# Mutations in a minibinder designed against a Bacillaceae pyridoxamine kinase/phosphomethylpyrimidine kinase domain-containing protein

The starting design was a 91-residue minibinder that laid its fifth strand alongside a strand of the target and rested its first helix against a target helix. The target was a pyridoxamine kinase/phosphomethylpyrimidine kinase domain-containing protein from Bacillaceae, possibly represented by only one domain. All structures and binding effects described here were computed, and none was measured.

Target sequence: MWVPRALSIAGSAARGGAGIQADIKTFQEMGVFGLSSVTGIVAYHPFTNQNVFPIELSAIEAQVYTALDRSTSALS

Starting binder sequence: GRRFARADDKEIIIEEVDENKWRVRLKARPSEDAPSVYTLEEFEAIIRRVADRLGYEVDFEYDEEDGEYEFSLTDEDGRTSIVIAIAPAYQ

Computed backbone of the complex, before any changes:
């Protein structure tokens, strides 16, 4: 039986309870092969109040392309 | 310093709706904790550009009432190859 892969477009949450971390765990529990495109780093910064470090849109797009590109994986 | 922690409160349902056709329904609540950095439209545009380049057909539907997304890519054989979940925290 064939099932689709799943792509999470989300932040990387250092605590593992959200973002791509939570999504990949969920996909694994569902038996679906999980892929990711990281949109930002969600983490405490010791010298600022910044807790989201965004990833540039071009890098998000590059990750999406990498995850979806059939030429680098055995799809058949 | 101040610390923010965010847990996505979402429900992801991946289901077969016909032979070799799958959809994802993502039911998520808007986060009150963090401002959006990017919009859903920006992510949709990225996905459509990549899908067009790679030869996927895109099915996208957003239900504003429930905050649900359906986002699926179909390959050249008519199969759903990939379903996409977008985190609301960055919309």

Binder Ser81, Val83, Ala85 and Ala87 formed backbone hydrogen bonds with target Arg5, Leu7 and Ile9. The binder's helix and flanking loops covered target Leu57, Ile60, Val64, Tyr65 and Leu68, while binder Ile12 and Ile14 met target Phe27 and Met30, respectively. Salt bridges joined binder Lys10 to target Asp23 and binder Arg49 to target Glu61.

Each variant was made from, and compared with, the best design up to that point, called the reference. Mutations always refer to the binder, and were carried forward only where stated.

## 1. R6S/V50P

Predicted affinity fell with R6S/V50P. Binder loop position 6 had no stable contact as arginine or serine. In the helix, Pro50 kept the valine's contacts with target Glu61, Val64 and Tyr65, but binder Phe43 lost target Ile60 and binder Ile46 lost target Val64. Proline lacks a backbone NH and may have distorted the helix, although it was not tested alone.

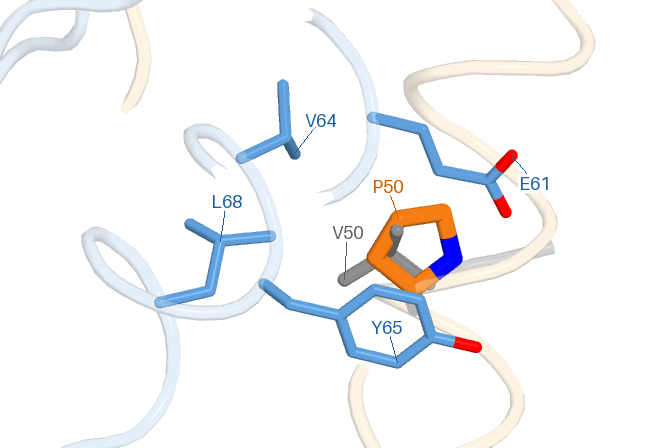
V50P beside target Glu61, Val64, Tyr65 and Leu68, with the old side chain in gray, the new one in orange and target residues in blue. Here and below, any dashes link polar atoms that lie close in one sampled model; a bond that most other predictions lack is treated as absent in the text.

## 2. Y38L/V83E

The Y38L/V83E pair was expected to hurt binding. In a binder loop, Leu38 still lay against target Leu57 and Ile60 but lacked the tyrosine's hydrogen bond to the backbone of target Ile55. Binder Glu83 lost the valine's strand pairing with target Arg5 and Leu7 and its packing against Ala6, and the binder shifted. A charge in this nonpolar strand position was a plausible cause, though either mutation could have contributed.

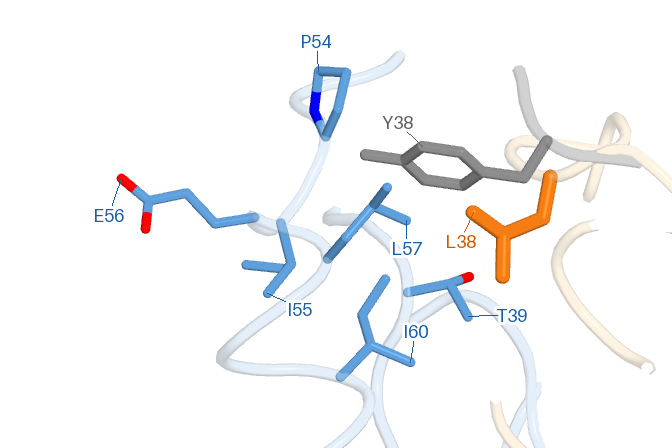
Y38L with target Thr39, Pro54, Ile55, Glu56, Leu57 and Ile60.

## 3. R2H/R3K

R2H/R3K left predicted affinity about the same. Neither arginine in the binder's N-terminal loop had held a persistent contact. His2 made none either, and Lys3 came to rest against target Met30 without evident benefit.

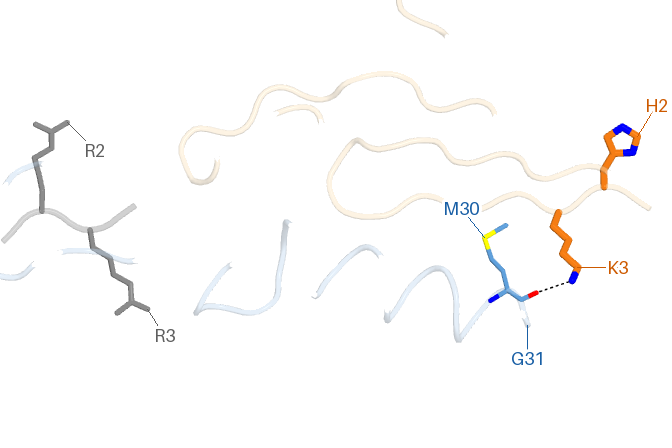
R3K and R2H near target Met30 and Gly31, with the old binder superimposed on the new pose.

## 4. F43V

With F43V, predicted affinity was essentially unchanged. Phe43 in the binder's helix had reached target Ile9, Thr39 and Ile60, whereas valine reached only Ile9. A smaller hydrophobic side chain apparently sufficed, perhaps because it still covered the target strand.

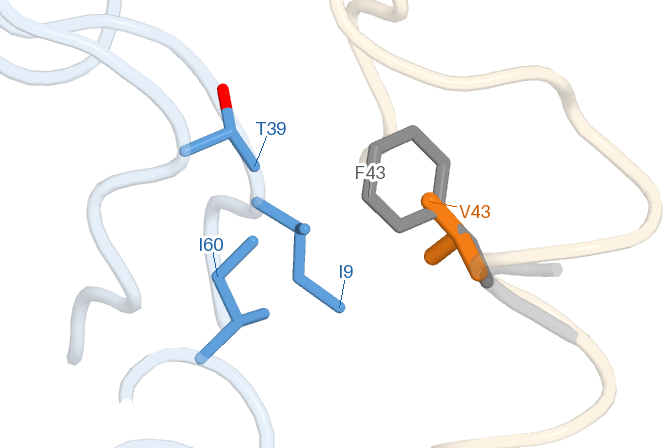
F43V with target Ile9, Thr39 and Ile60.

## 5. A7I/Y90H

A7I/Y90H was expected neither to help nor to hurt. Binder Ile7 gave its loop new contacts with target Ala22 and Thr26, which alanine had not made. Near the binder's C-terminus, His90 gave up the tyrosine's contact with target Val52. The gain and loss may have cancelled, or both may have been unimportant.

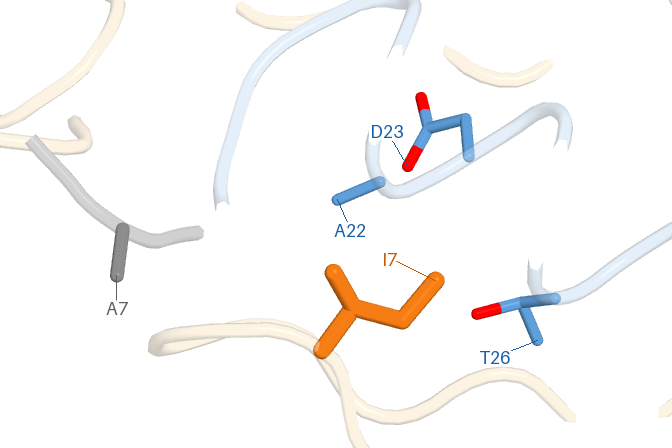
A7I near target Ala22, Asp23 and Thr26, with the old binder superimposed on the new pose.

## 6. R6E/E76K

Two charge reversals in binder loops, R6E/E76K, made little difference to predicted affinity. Position 6 remained without a lasting contact, and position 76 only grazed target Arg70 with either charge. Binder Asp8 and Asp9 gained hydrogen bonds to target Gly17 and Gly19, while some packing was lost, including that of binder Ile12 on target Phe27.

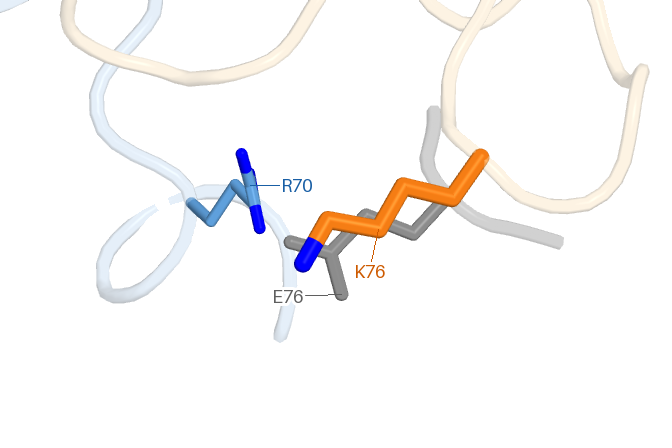
E76K beside target Arg70.

## 7. V24L

Predicted affinity rose with V24L. Val24, in the binder's second strand, had made no consistent contact, and the longer leucine just reached target Phe27. Binder Thr80 also gained a backbone hydrogen bond to target Trp2. These small changes explained the result only partly; leucine may have filled space between the binder's sheet and the target. This variant became the reference.

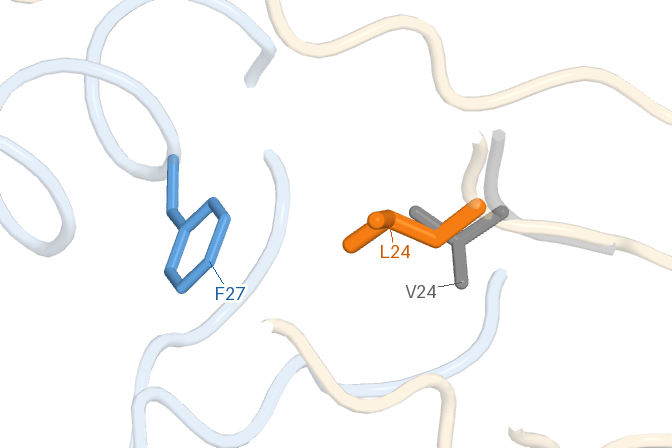
V24L beside target Phe27.

## 8. A87L

A87L lowered predicted affinity. At the end of the binder's fifth strand, Ala87 had paired with the backbone of target Ile9 and packed against Ala10, and leucine did neither. Binder Tyr56 gained a hydrogen bond to target Arg5, but the bond between binder Thr80 and target Trp2 disappeared. The bulky nonpolar side chain seemed to have loosened the end of the strand.

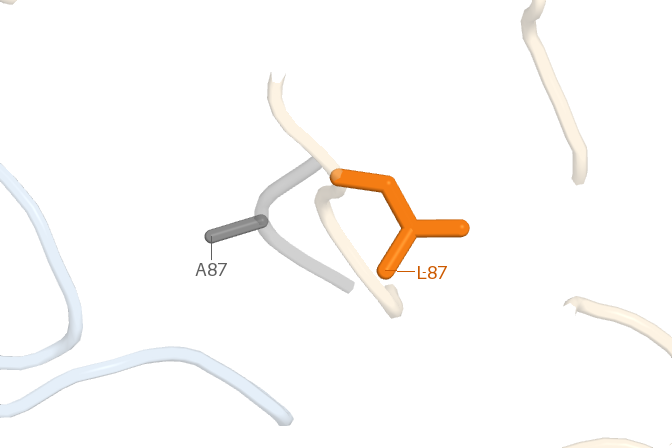
A87L, with the old binder superimposed on the new pose and no target residue near enough to be drawn.

## 9. I82L/Y90K

The combination I82L/Y90K was expected to hurt. In the binder's fifth strand, Leu82 touched target Arg5, Ala6 and Leu7 in addition to Leu68, which isoleucine had already covered. Binder Lys90 lost the tyrosine's faint contacts with target Gly11, Thr39 and Val42, and binder Trp22 left target Val3. The broader packing at position 82 thus brought no net benefit, although the two mutations could not be separated.

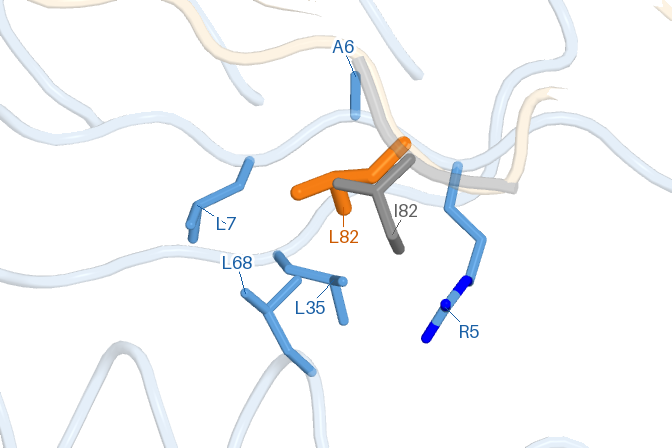
I82L with target Arg5, Ala6, Leu7, Leu35 and Leu68.

## 10. I82V/A87D

I82V/A87D raised predicted affinity. Binder Val82 kept the contact with target Leu68, and binder Asp87 kept the backbone pairing with target Ile9 while giving up Ala10. The main gain lay nearby, where binder Tyr90 settled against target Thr39 and Gly40 and hydrogen-bonded to the Thr39 backbone.

Unlike leucine, aspartate at position 87 was compatible with the strand pairing and may have helped to position the binder's tail, but neither mutation was tested alone. Both joined V24L in the new reference.

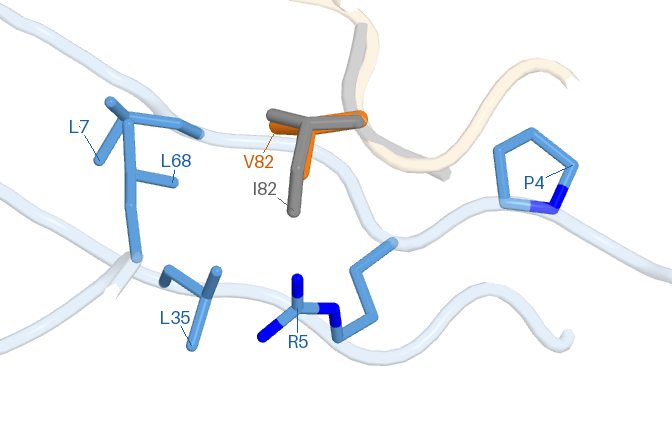
I82V with target Pro4, Arg5, Leu7, Leu35 and Leu68.

## 11. I84E/I86V

Predicted affinity fell sharply with I84E/I86V. Binder Ile84 had packed against target Leu7 and Ile9, and binder Ile86 against Ile9. That packing gave way to backbone hydrogen bonds from binder positions 82, 84 and 86, suggesting that the strand had slipped by one residue. Binder Glu84 ended up near the like-charged target Asp23. Avoiding burial of the glutamate could have driven the slip, though I86V may also have played a part.

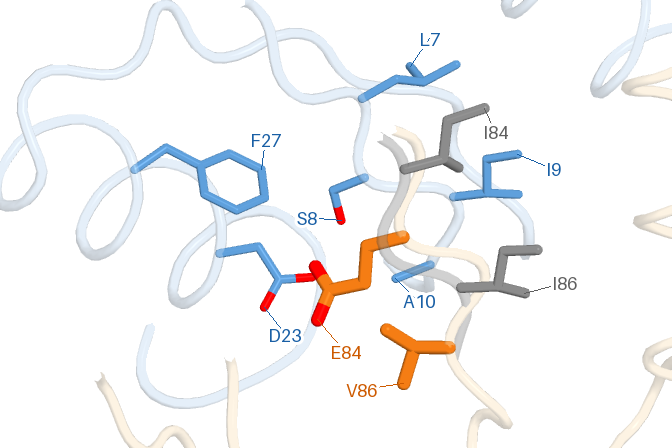
I84E and I86V with target Leu7, Ser8, Ile9, Ala10, Asp23 and Phe27.

## 12. I47A/I84K

I47A/I84K was expected to hurt binding severely. In the binder's helix, Ala47 no longer reached target Ile9. Binder Lys84 traded the isoleucine's packing for backbone bonds to target Leu7 and Ile9 and a salt bridge with Asp23, and the binder moved on the target. Despite this favorable charge pair, the variant fared poorly, like the one carrying glutamate. Position 84 therefore probably needed a hydrophobic side chain, although both variants carried a second mutation.

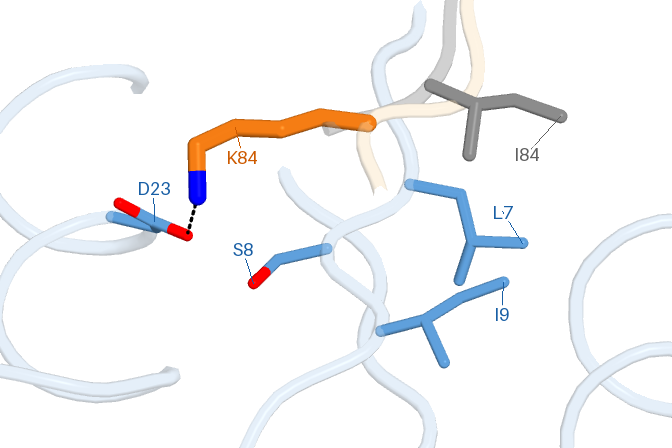
I84K with target Leu7, Ser8, Ile9 and Asp23.

## 13. I14K

The single mutation I14K caused a large fall in predicted affinity. From the binder's first strand, Ile14 had covered target Phe27 and Met30, whereas lysine found no stable partner. Distant hydrogen bonds also vanished, including those of binder Ser81 to target Arg5 and binder Tyr90 to target Thr39. This hydrophobic contact, poorly suited to a charged group, apparently steadied much of the interface.

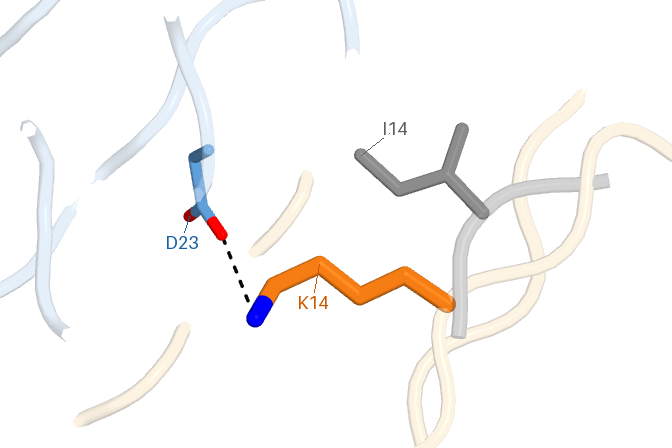
I14K with target Asp23, the old binder superimposed on the new pose.

## 14. Y38F

Predicted affinity held roughly steady with Y38F. Lacking the hydroxyl, binder Phe38 lost the hydrogen bond to target Ile55, but it stayed against Leu57 and Ile60 and added Pro54. That bond thus seemed dispensable when the ring was retained, and its loss alone was unlikely to explain the Y38L/V83E result.

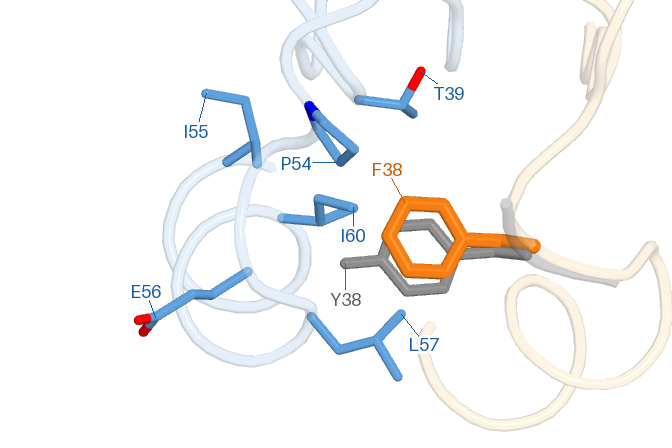
Y38F with target Thr39, Pro54, Ile55, Glu56, Leu57 and Ile60.

## 15. A85F

A85F was expected to hurt greatly. Binder Phe85 preserved the alanine's strand pairing with target Leu7 and Ile9 and added packing against Phe27. However, binder Ile14 lost target Phe27, binder Phe4 lost target Met30, and binder Thr80 lost its bond to target Trp2. The large ring probably crowded a space that suited alanine and displaced existing contacts.

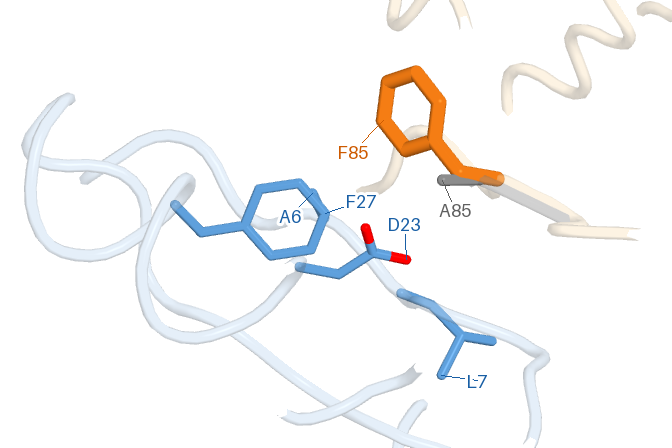
A85F with target Ala6, Leu7, Asp23 and Phe27.

## 16. S81P/Y90Q

With S81P/Y90Q, predicted affinity dropped. Binder Pro81 retained backbone pairing with target Arg5. Binder Tyr90 had by then been nestled among target Gly11, Thr39, Gly40, Val42 and Val52, hydrogen-bonded to Thr39, whereas glutamine merely brushed Val42. Contacts around target Met30 also rearranged, and binder Ile14 lost target Phe27. Removal of the seated ring was a likely contributor, though proline could also have strained the strand.

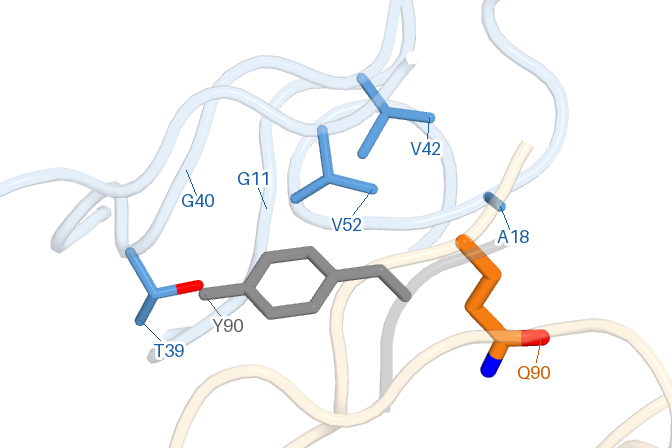
Y90Q with target Gly11, Ala18, Thr39, Gly40, Val42 and Val52.

## 17. F4R/E42F

F4R/E42F reduced predicted affinity. Phe4 in the binder's N-terminal loop had lain against target Glu29 and Met30, but arginine scarcely reached Met30, and neighboring binder residues moved in. In the binder's helix, Phe42 packed against target Leu57 more fully than glutamate had, yet binder Phe43 and Ile46 lost target Ile60, and binder Val37 lost target Pro54. Either the removed ring or the added one could have been responsible.

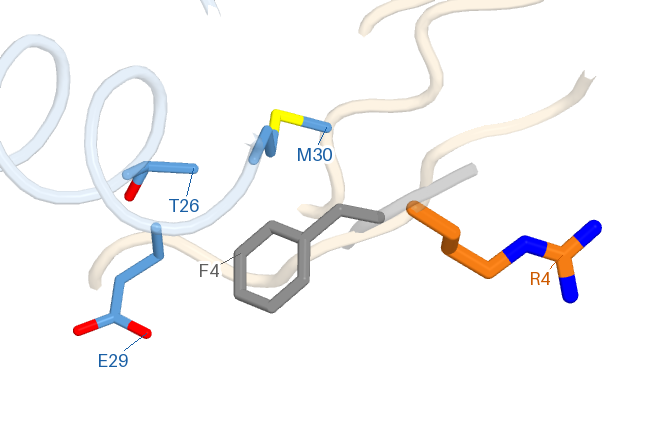
F4R with target Thr26, Glu29 and Met30.

## 18. V50Y/Y90V

Binding was expected to suffer from V50Y/Y90V. Binder Val50 had contacted target Val64 and Tyr65; tyrosine met Glu61 and Tyr65 instead, and binder Phe43 and Ile46 lost target Ile60. Binder Val90 kept none of the tyrosine's packing or hydrogen bonds. A bulkier residue may have unsettled the helix while a shorter one released the tail, but their shares could not be resolved.

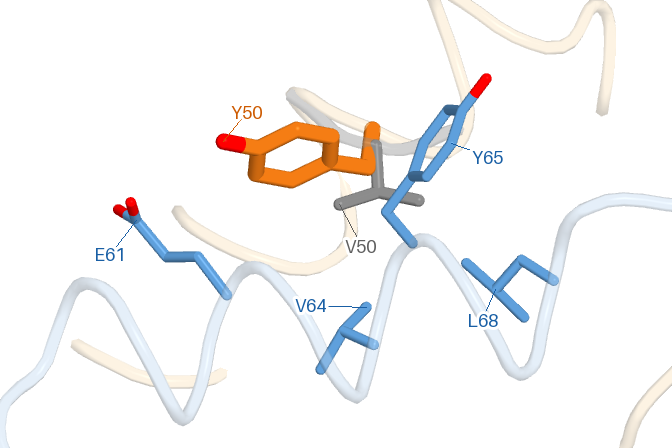
V50Y with target Glu61, Val64, Tyr65 and Leu68.

## 19. F43N

Predicted affinity declined with F43N. In the binder's helix, asparagine made only glancing contact with target Ile9, Thr39 and Ile60, which phenylalanine had covered. Binder Ile84 lost target Leu7 and binder Tyr90 lost its bonds to target Thr39, despite new contacts around binder Asp8 to Lys10. Since valine had been tolerated in an earlier reference, polarity was a likelier problem than reduced size.

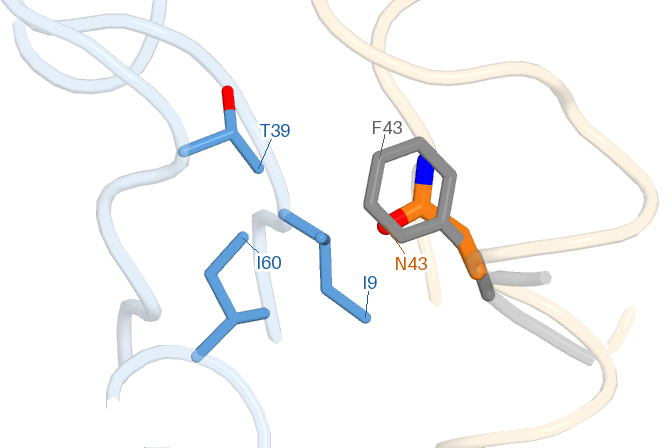
F43N with target Ile9, Thr39 and Ile60.

## Final design and what the predictions favored

The best design was variant 10, which carried V24L/I82V/A87D. Its predicted binding was far better than that of the starting design, and its interface was modelled with confidence.

Final binder sequence: GRRFARADDKEIIIEEVDENKWRLRLKARPSEDAPSVYTLEEFEAIIRRVADRLGYEVDFEYDEEDGEYEFSLTDEDGRTSVVIAIDPAYQ

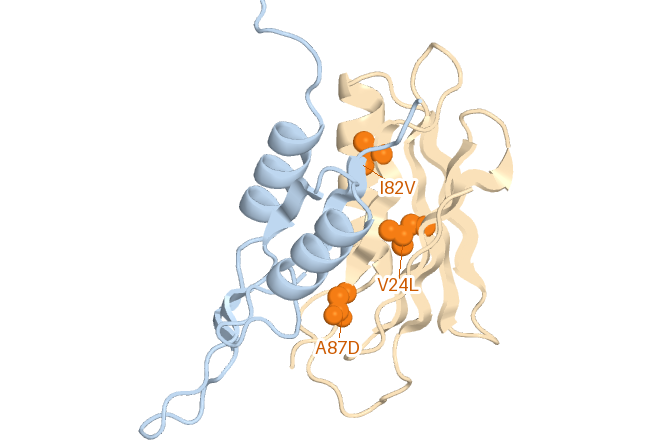
The final complex, with the target in pale blue, the binder in pale orange and side chains that differ from the start as orange spheres.

The predictions favored an unbroken, in-register pairing of binder residues 81 to 87 with target Arg5, Leu7 and Ile9. Along this strand they favored hydrophobic residues at binder positions 82, 83, 84 and 86 and a small one at 85. Position 87 accommodated alanine or, alongside Val82, aspartate.

On one side of the strand, target Phe27 and Met30 were best served by nonpolar side chains, notably binder Ile14, with Leu24 nearby. On the other, target Ile9 and the helix from Leu57 to Leu68 suited a hydrophobic residue at binder position 43, a compact one at 50 and an aromatic ring at 38, although the evidence for valine at 50 and for the ring over leucine came from paired mutations. Such pairs also suggested keeping binder Tyr90 once it was seated against target Thr39.

The predictions argued against charge at binder position 14 and probably at 83 and 84, a polar residue at 43, an aromatic ring at 85, leucine at 87, and probably proline within the helix. An added contact or salt bridge was not expected to help when it came at the cost of the existing hydrophobic packing or strand pairing.